Designing a minibinder against a Pseudomonas InaA family protein

An exposed β-sheet poses a particular chemical problem: a binder must cover its greasy side chains while accommodating the charged groups among them. Here the sheet belonged to a Pseudomonas protein of the lipopolysaccharide kinase InaA family, and the binder was a 65-residue miniprotein that met it with two helices and a loop. All structures and binding effects described here were computed, not measured.

Target sequence: MVRLPDGQLLKIFRSRRIPLIARLRPDARRFAERASRLQELGIKTPDIRECCWIDRDEAISLCLYQPLEGIPLDTLFRDSRSEFDALIPRLAGYIHHLHQLGIYFRSLHLGNILLTADGGFGLIDFLDIRFKGRPLGRMLVQRNFQHLHNYLLRRKVKNFPWDELTSAYAEANKSSN

Starting binder, the first lead: MFDFDFDDDSDDNDLKIIAFIYYYKKKNGLSLSKEFIRIVKKLERLYGEEKLEELYEEFKKKNGL

Co-folded model of the target and the binder:
């Protein structure tokens, strides 16, 4: 991914799907459709401008878009730990809200969630999102937290407030019934 | 086709891939979509045509082309 001199973002996609299927629809288009669907659900995303094939035979496509302005939560965790920790109840509520909307985002981790200027949250890099059409069941919720936990382990994140996050999520879940 | 490193997160890497595919196809008379050409022309305006051609030549040299 590259930030252009005019402030737009350009992202290249290479599909790992079966070549025949990958040639039918560029991953850049699939990304744009997920952004549109998230916006319909009231979730902040980048504004997708253009998508095209770079090379259809190699399943390489690109997307040109306006960035969603904000601070990635992994940047906030590293650079402003006390501000990050103060966000945990709101972050748990946001994740719970995504799950109640049926949003299963496998790559839901600190690098893909932005703190936006208005104090809310937004999503980036959401190609692997699945929309379930109903609130996520317990199994998918547990899997989604397992993906986040595995991300923290791979990135060797130290002293992440895991118990605080999961406790705040449980409180949000009790309130939403 | 060439071995691109899509896991390299440097800004120059993505531009090198785009520049290489565009100029390789153009120089070999291969099909280029109208949409892709438009985006490359935007990049040429932003970076200068010489920059994209330099990235193309750097990629060729690095890969023994």
């Amino acid at each position: 991914m590259v930030r252009l001199p005019d402030g737009q973002l350009l992202k290249i996609f290479r599909s790992r799907r079966i070549p025949l299927i990958a040639r039918l629809r560029p991953d850049a288009r699939r990304f744009a459709e997920r952004a549109s669907r998230l916006q319909e659900l009231g979730i902040k995303t980048p504004d997708i401008r253009e998508c095209c094939w770079i090379d259809r035979d190699e399943a390489i496509s690109l997307c040109l878009y306006q960035p969603l302005e904000g601070i990635p939560l992994d940047t906030l965790f590293r650079d402003s730990r006390s501000e990050f920790d103060a966000l945990i109840p709101r972050l748990a509520g946001y994740i719970h809200h995504l799950h109640q909307l049926g949003i299963y985002f496998r790559s839901l981790h600190l690098g893909n969630i932005l703190l936006t200027a208005d104090g809310g949250f937004g999503l980036i890099d959401f190609l692997d999102i699945r929309f379930k059409g109903r609130p996520l069941g317990r199994m998918l919720v547990q899997r989604n937290f397992q993906h986040l936990h595995n991300y923290l382990l791979r990135r060797k994140v130290k002293n992440f407030p895991w118990d605080e996050l999961t406790s705040a999520y449980a409180e949000a879940n009790k309130s939403s019934n | 086709m060439f071995d691109f490193d899509f896991d390299d997160d440097s800004d120059d890497n993505d531009l090198k891939i785009i520049a290489f595919i565009y100029y390789y196809k153009k120089k070999n008379g291969l099909s280029l979509s109208k949409e892709f050409i438009r985006i490359v022309k935007k990049l040429e305006r932003l970076y200068g045509e010489e920059k994209l051609e330099e990235l193309y030549e750097e990629f060729k040299k690095k890969n023994g082309l």

Every replacement was in the binder; its contact partners belonged to the target.

Variant 1 had aspartate in place of Phe6, which lay against target Ile12, Arg14 and Ile60, and tryptophan in place of Lys42, which met target Asp6, Gln8 and Leu64. It was predicted to bind far worse. No reliable pose emerged, plausibly because a hydrophobic cover and a salt bridge disappeared together.

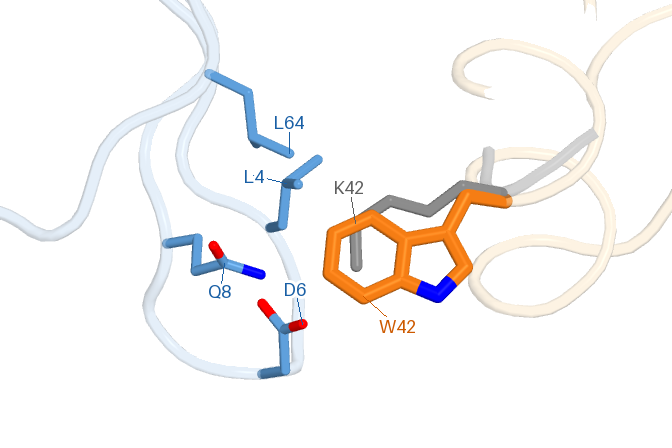
Tryptophan in place of Lys42 near target Asp6, Gln8 and Leu64, with old side chains gray, new ones orange and target residues blue. Dashes in these pictures mark polar contacts in a single prediction; the description keeps to bonds found in a majority of the models.

Variant 2 had phenylalanine in place of Leu15, which lacked a steady partner, and isoleucine in place of Lys42, the salt-bridge partner of target Asp6. Predicted binding strength shrank. Phe15 reached target Val2 and Ile42 touched target Leu4, but these nonpolar contacts apparently could not repay lysine's lost polar bonds.

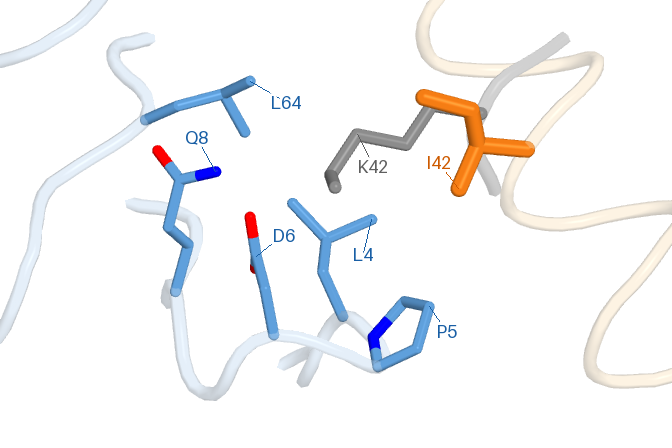
Isoleucine in place of Lys42 near target Leu4, Asp6 and Gln8.

Variant 3 had leucine in place of Phe36, which covered target Cys52, Ile54 and Leu62, and arginine in place of Lys42, beside target Asp6 and Gln8. It performed far worse than the current lead in the predictions. Leu36 reached only Ile54, perhaps leaving the patch underfilled, while Arg42 kept Gln8 but swapped Asp6 for target Glu50.

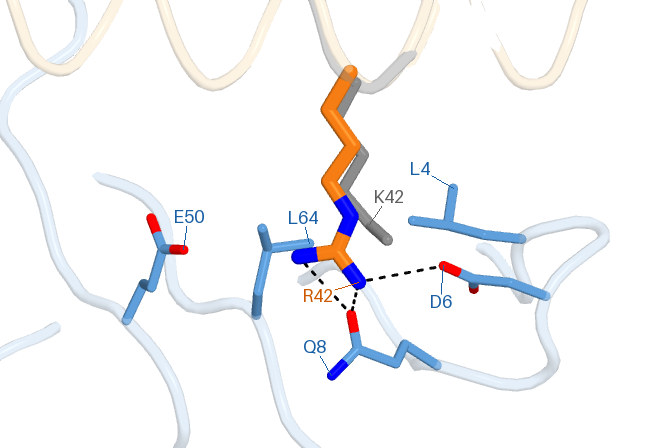
Arginine in place of Lys42 near target Asp6, Gln8 and Glu50.

Variant 4 had tryptophan in place of Phe4, which touched target Ile60, and isoleucine in place of Leu43, which touched target Leu4 and Leu10. It was expected to bind much worse. Trp4 found no steady partner and Ile43 kept only Leu10, suggesting that shape mattered even between isomers, though either replacement could have been responsible.

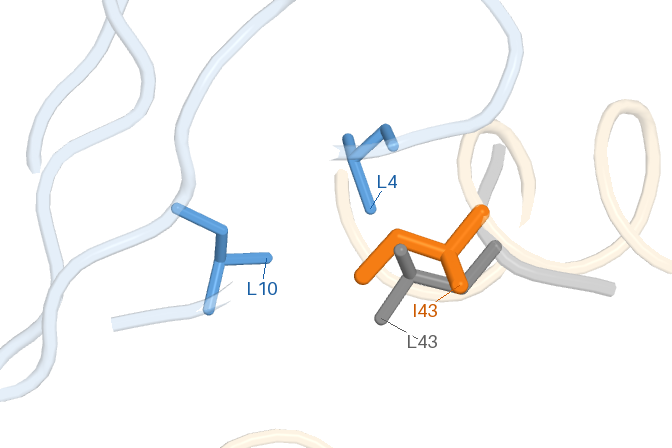
Isoleucine in place of Leu43 near target Leu4 and Leu10.

Variant 5 had glycine in place of Ser33, which grazed target Trp53, and methionine in place of Tyr47, which rested on target Leu4 and Pro5. Predicted binding strength persisted, and the lead stayed. Gly33 made no lasting contact and Met47 kept Pro5, so the ring seemed dispensable.

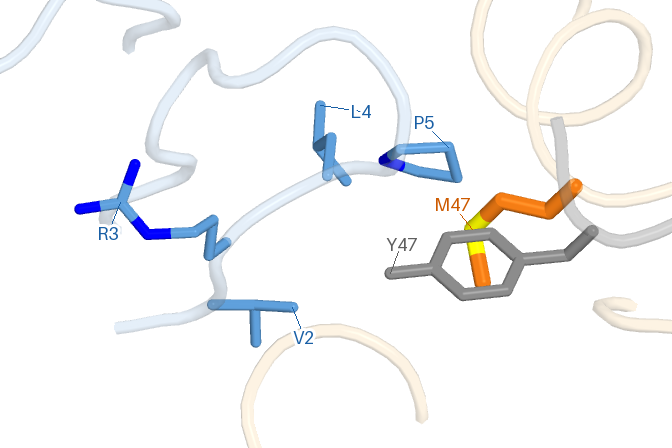
Methionine in place of Tyr47 near target Leu4 and Pro5.

Variant 6 had leucine in place of Ile18, which touched target Leu10 and Ile12, and tyrosine in place of Lys25, which bonded to target Asp55 and the backbone of Ile54. It was predicted to perform worse than the current lead. Leu18 lost Ile12, and Tyr25 offered Asp55 a neutral hydrogen bond, perhaps a poor substitute for a salt bridge.

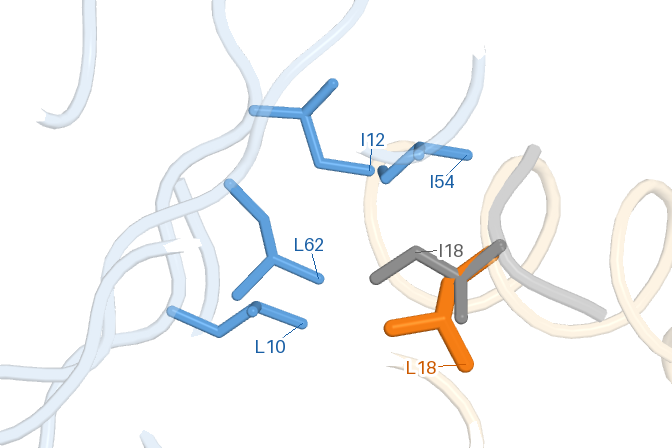
Leucine in place of Ile18 near target Leu10 and Ile12.

Variant 7 had tyrosine in place of both Phe6, over target Ile12, Arg14 and Ile60, and Leu46, against target Leu4, Pro5 and Asp6. It was computed to bind far worse. The pose shifted: Tyr46 added a hydrogen bond to Asp6, but Tyr6 lost steady contact. Its hydroxyl may have suited the largely nonpolar patch poorly.

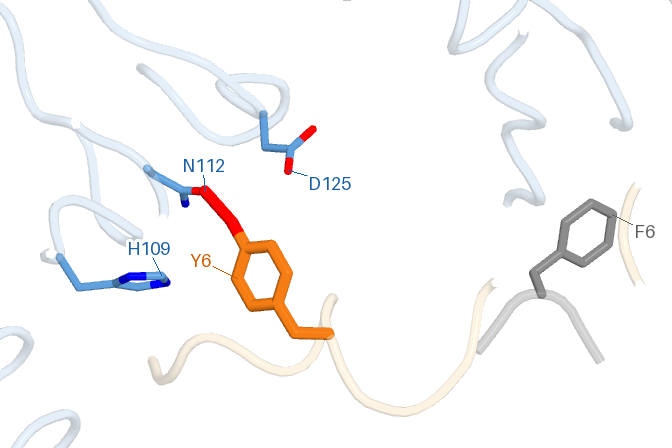
Tyrosine in place of Phe6, with the old binder laid onto the new pose and target His109, Asn112 and Asp125 drawn.

Variant 8 had methionine in place of Phe6, the cover for target Ile12, Arg14 and Ile60, and lysine in place of Leu43, against target Leu4 and Leu10. Predicted binding strength shrank sharply. No dependable pose was found; losing a ring and pushing a charge against leucines could both have contributed.

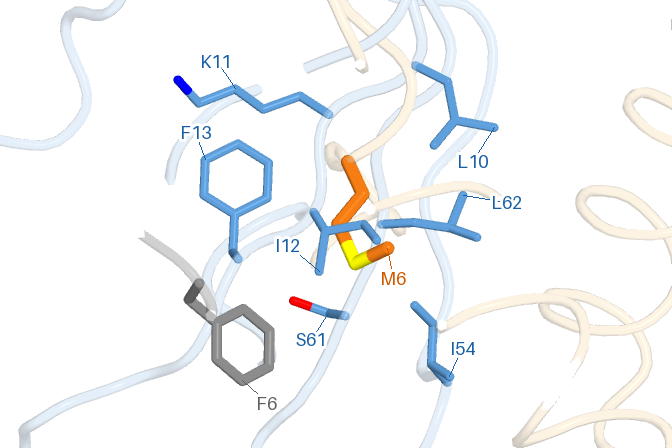
Methionine in place of Phe6, laid onto the earlier design's pose, near target Ile12, Ile54 and Leu62.

Variant 9 had arginine in place of Lys42, which met target Asp6, Gln8 and Leu64, and phenylalanine in place of Tyr47, on target Leu4 and Pro5. It was predicted to fare worse than the current lead. Arg42 kept only the Asp6 salt bridge, and Phe47 moved to target Val2. Charge alone apparently did not reproduce lysine's fit.

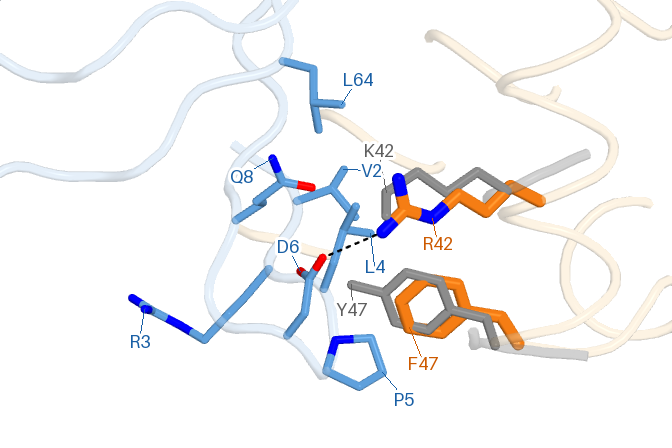
Arginine in place of Lys42 and phenylalanine in place of Tyr47, near target Val2, Pro5 and Asp6.

Variant 10 had asparagine in place of Asp3, which had no steady partner, and glutamine in place of Asp11, which brushed target Met1 and Val2. It was predicted to bind better, and both replacements were carried forward. Asn3 remained unengaged, while Gln11 lay against Val2 and hydrogen-bonded to the backbone of target Arg3. Glutamine's longer reach was a plausible cause, though it was not tested alone.

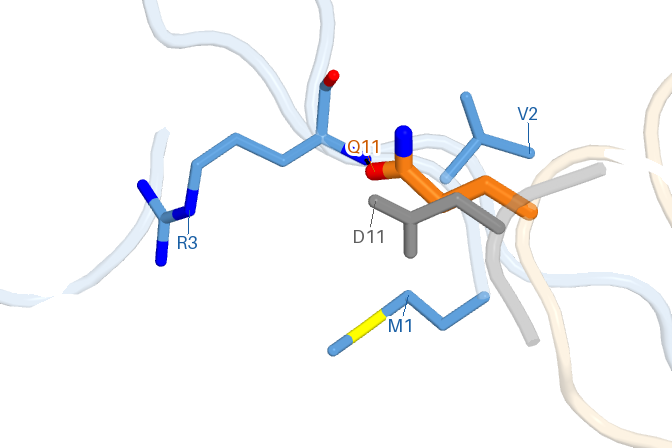
Glutamine in place of Asp11 near target Met1, Val2 and Arg3.

Variant 11 had phenylalanine in place of Asp14, which touched target Val2 and Ile12 and bonded to Met1's backbone, and tryptophan in place of Phe36, over target Cys52, Ile54 and Leu62. Predicted binding strength fell steeply. Phe14 gained target Leu10 but lost the hydrogen bond; Trp36 bonded to target Trp53's backbone but lost Leu62. The extra bulk may have disturbed the fit.

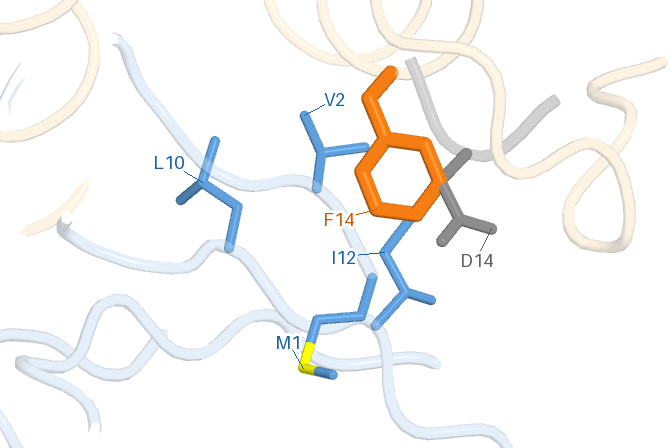
Phenylalanine in place of Asp14 near target Met1, Val2, Leu10 and Ile12.

Variant 12 had tyrosine in place of Phe6, against target Ile12, Arg14 and Ile60, and tryptophan in place of Ile39, on target Leu10 and Leu62. Its predicted performance was far below the current lead's. Tyr6 lost Ile12. Trp39 spread across target Leu4, Leu10, Glu50 and Leu64, while binder Lys42 lost its polar bonds, possibly through crowding.

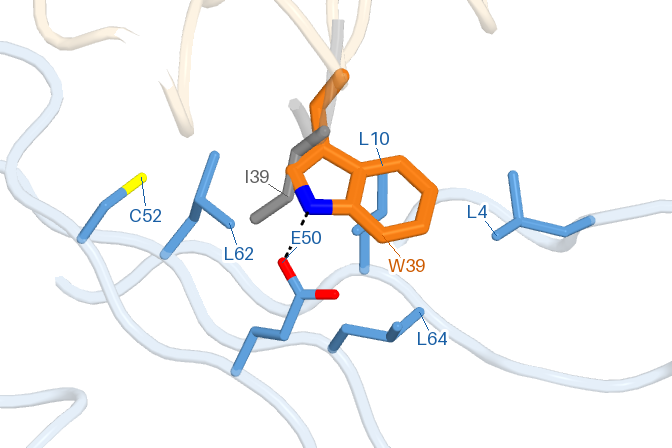
Tryptophan in place of Ile39 near target Leu10, Glu50 and Leu64.

Variant 13 had glycine in place of Asp14, bonded to target Met1's backbone, and valine in place of Ile39, on target Leu10 and Leu62. It was expected to bind about equally and was not kept. Gly14 only grazed the target, while Val39 held both leucines and added target Glu50. Both positions seemed to tolerate shrinking better than enlargement.

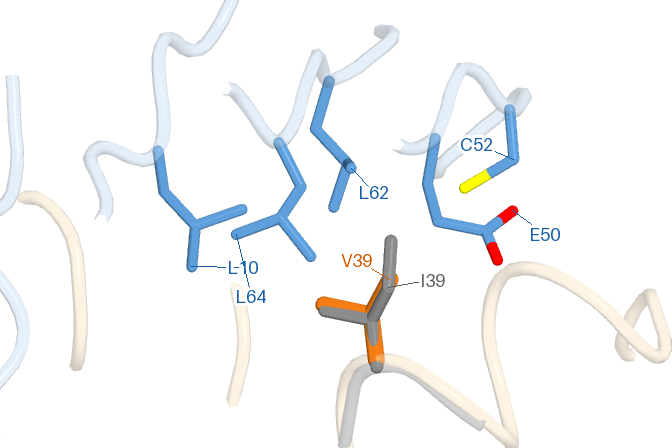
Valine in place of Ile39 near target Leu10, Glu50 and Leu62.

Variant 14 had tryptophan in place of Phe6, over target Ile12, Arg14 and Ile60, and tyrosine in place of Ile21, which touched target Ile54. Predicted binding strength grew, and both replacements joined the lead. Trp6 kept Arg14 and Ile60. Tyr21 covered target Ile54, Asp55 and Ile60 and hydrogen-bonded to Glu58. A ring tipped with a hydroxyl plausibly suited that mixed surface, although the credit could not be divided.

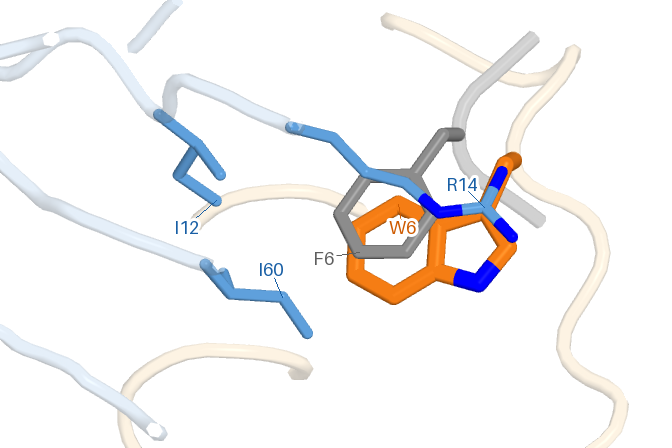
Tryptophan in place of Phe6 near target Ile12, Arg14 and Ile60.

Variant 15 had glutamate in place of Asp7 and lysine in place of Leu30, loop residues without steady partners. It was predicted to perform worse than the current lead. Glu7 engaged target Arg14 and formed a salt bridge with target Arg16, while Lys30 stayed unengaged. These contacts did not explain the decline.

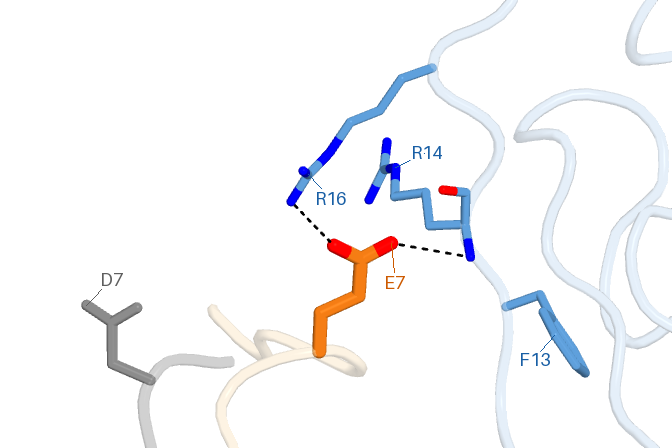
Glutamate in place of Asp7, with the old binder laid onto the new pose, near target Arg14 and Arg16.

Variant 16 had histidine in place of Lys25, paired with target Asp55, and glutamine in place of Phe36, over target Cys52, Ile54 and Leu62. It was predicted to bind worse. His25 merely brushed Ile54, and Gln36 kept only Cys52 while bonding to target Trp53's backbone. Losing both a salt bridge and hydrophobic cover was the likely cost.

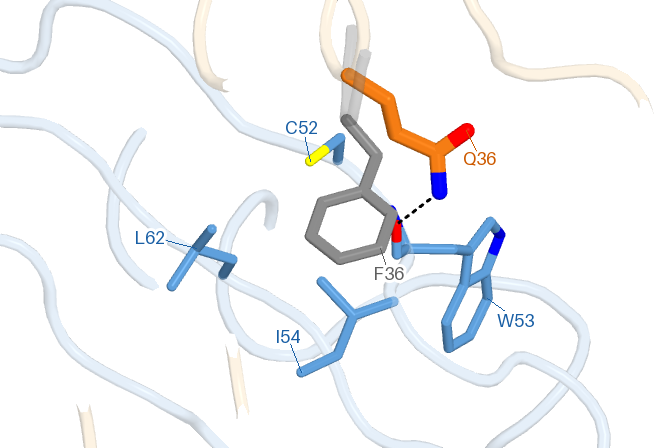
Glutamine in place of Phe36 near target Cys52, Trp53, Ile54 and Leu62.

The best design overall was variant 14, carrying Asn3, Trp6, Gln11 and Tyr21. It had a confidently modelled interface and was predicted to bind better than the starting design.

Final binder: MFNFDWDDDSQDNDLKIIAFYYYYKKKNGLSLSKEFIRIVKKLERLYGEEKLEELYEEFKKKNGL

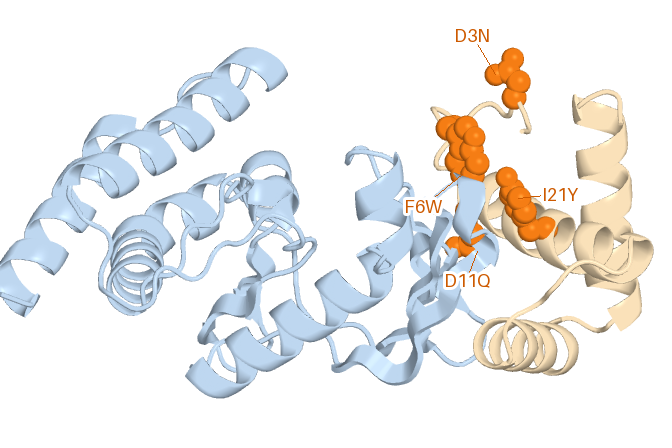
The final complex, with the target pale blue, the binder pale orange and side chains that differ from the start as orange spheres.

Since replacements came in pairs, the lessons remain inferences. The predictions favored well-fitted hydrophobic cover: phenylalanine or tryptophan at binder position 6 over target Arg14 and Ile60, Phe36 over target Cys52, Ile54 and Leu62, isoleucine or valine at 39, and Leu43 against target Leu4 and Leu10. Around that core, they favored Lys25 for target Asp55, Lys42 for target Asp6 and Gln8, Gln11 for the backbone of target Arg3, and Tyr21 reaching target Glu58. They disfavored variants with aspartate, methionine or tyrosine at 6, bulky rings at 14 or 39, or any tested substitute for Lys25, Phe36, Lys42 or Leu43, even when new contacts appeared.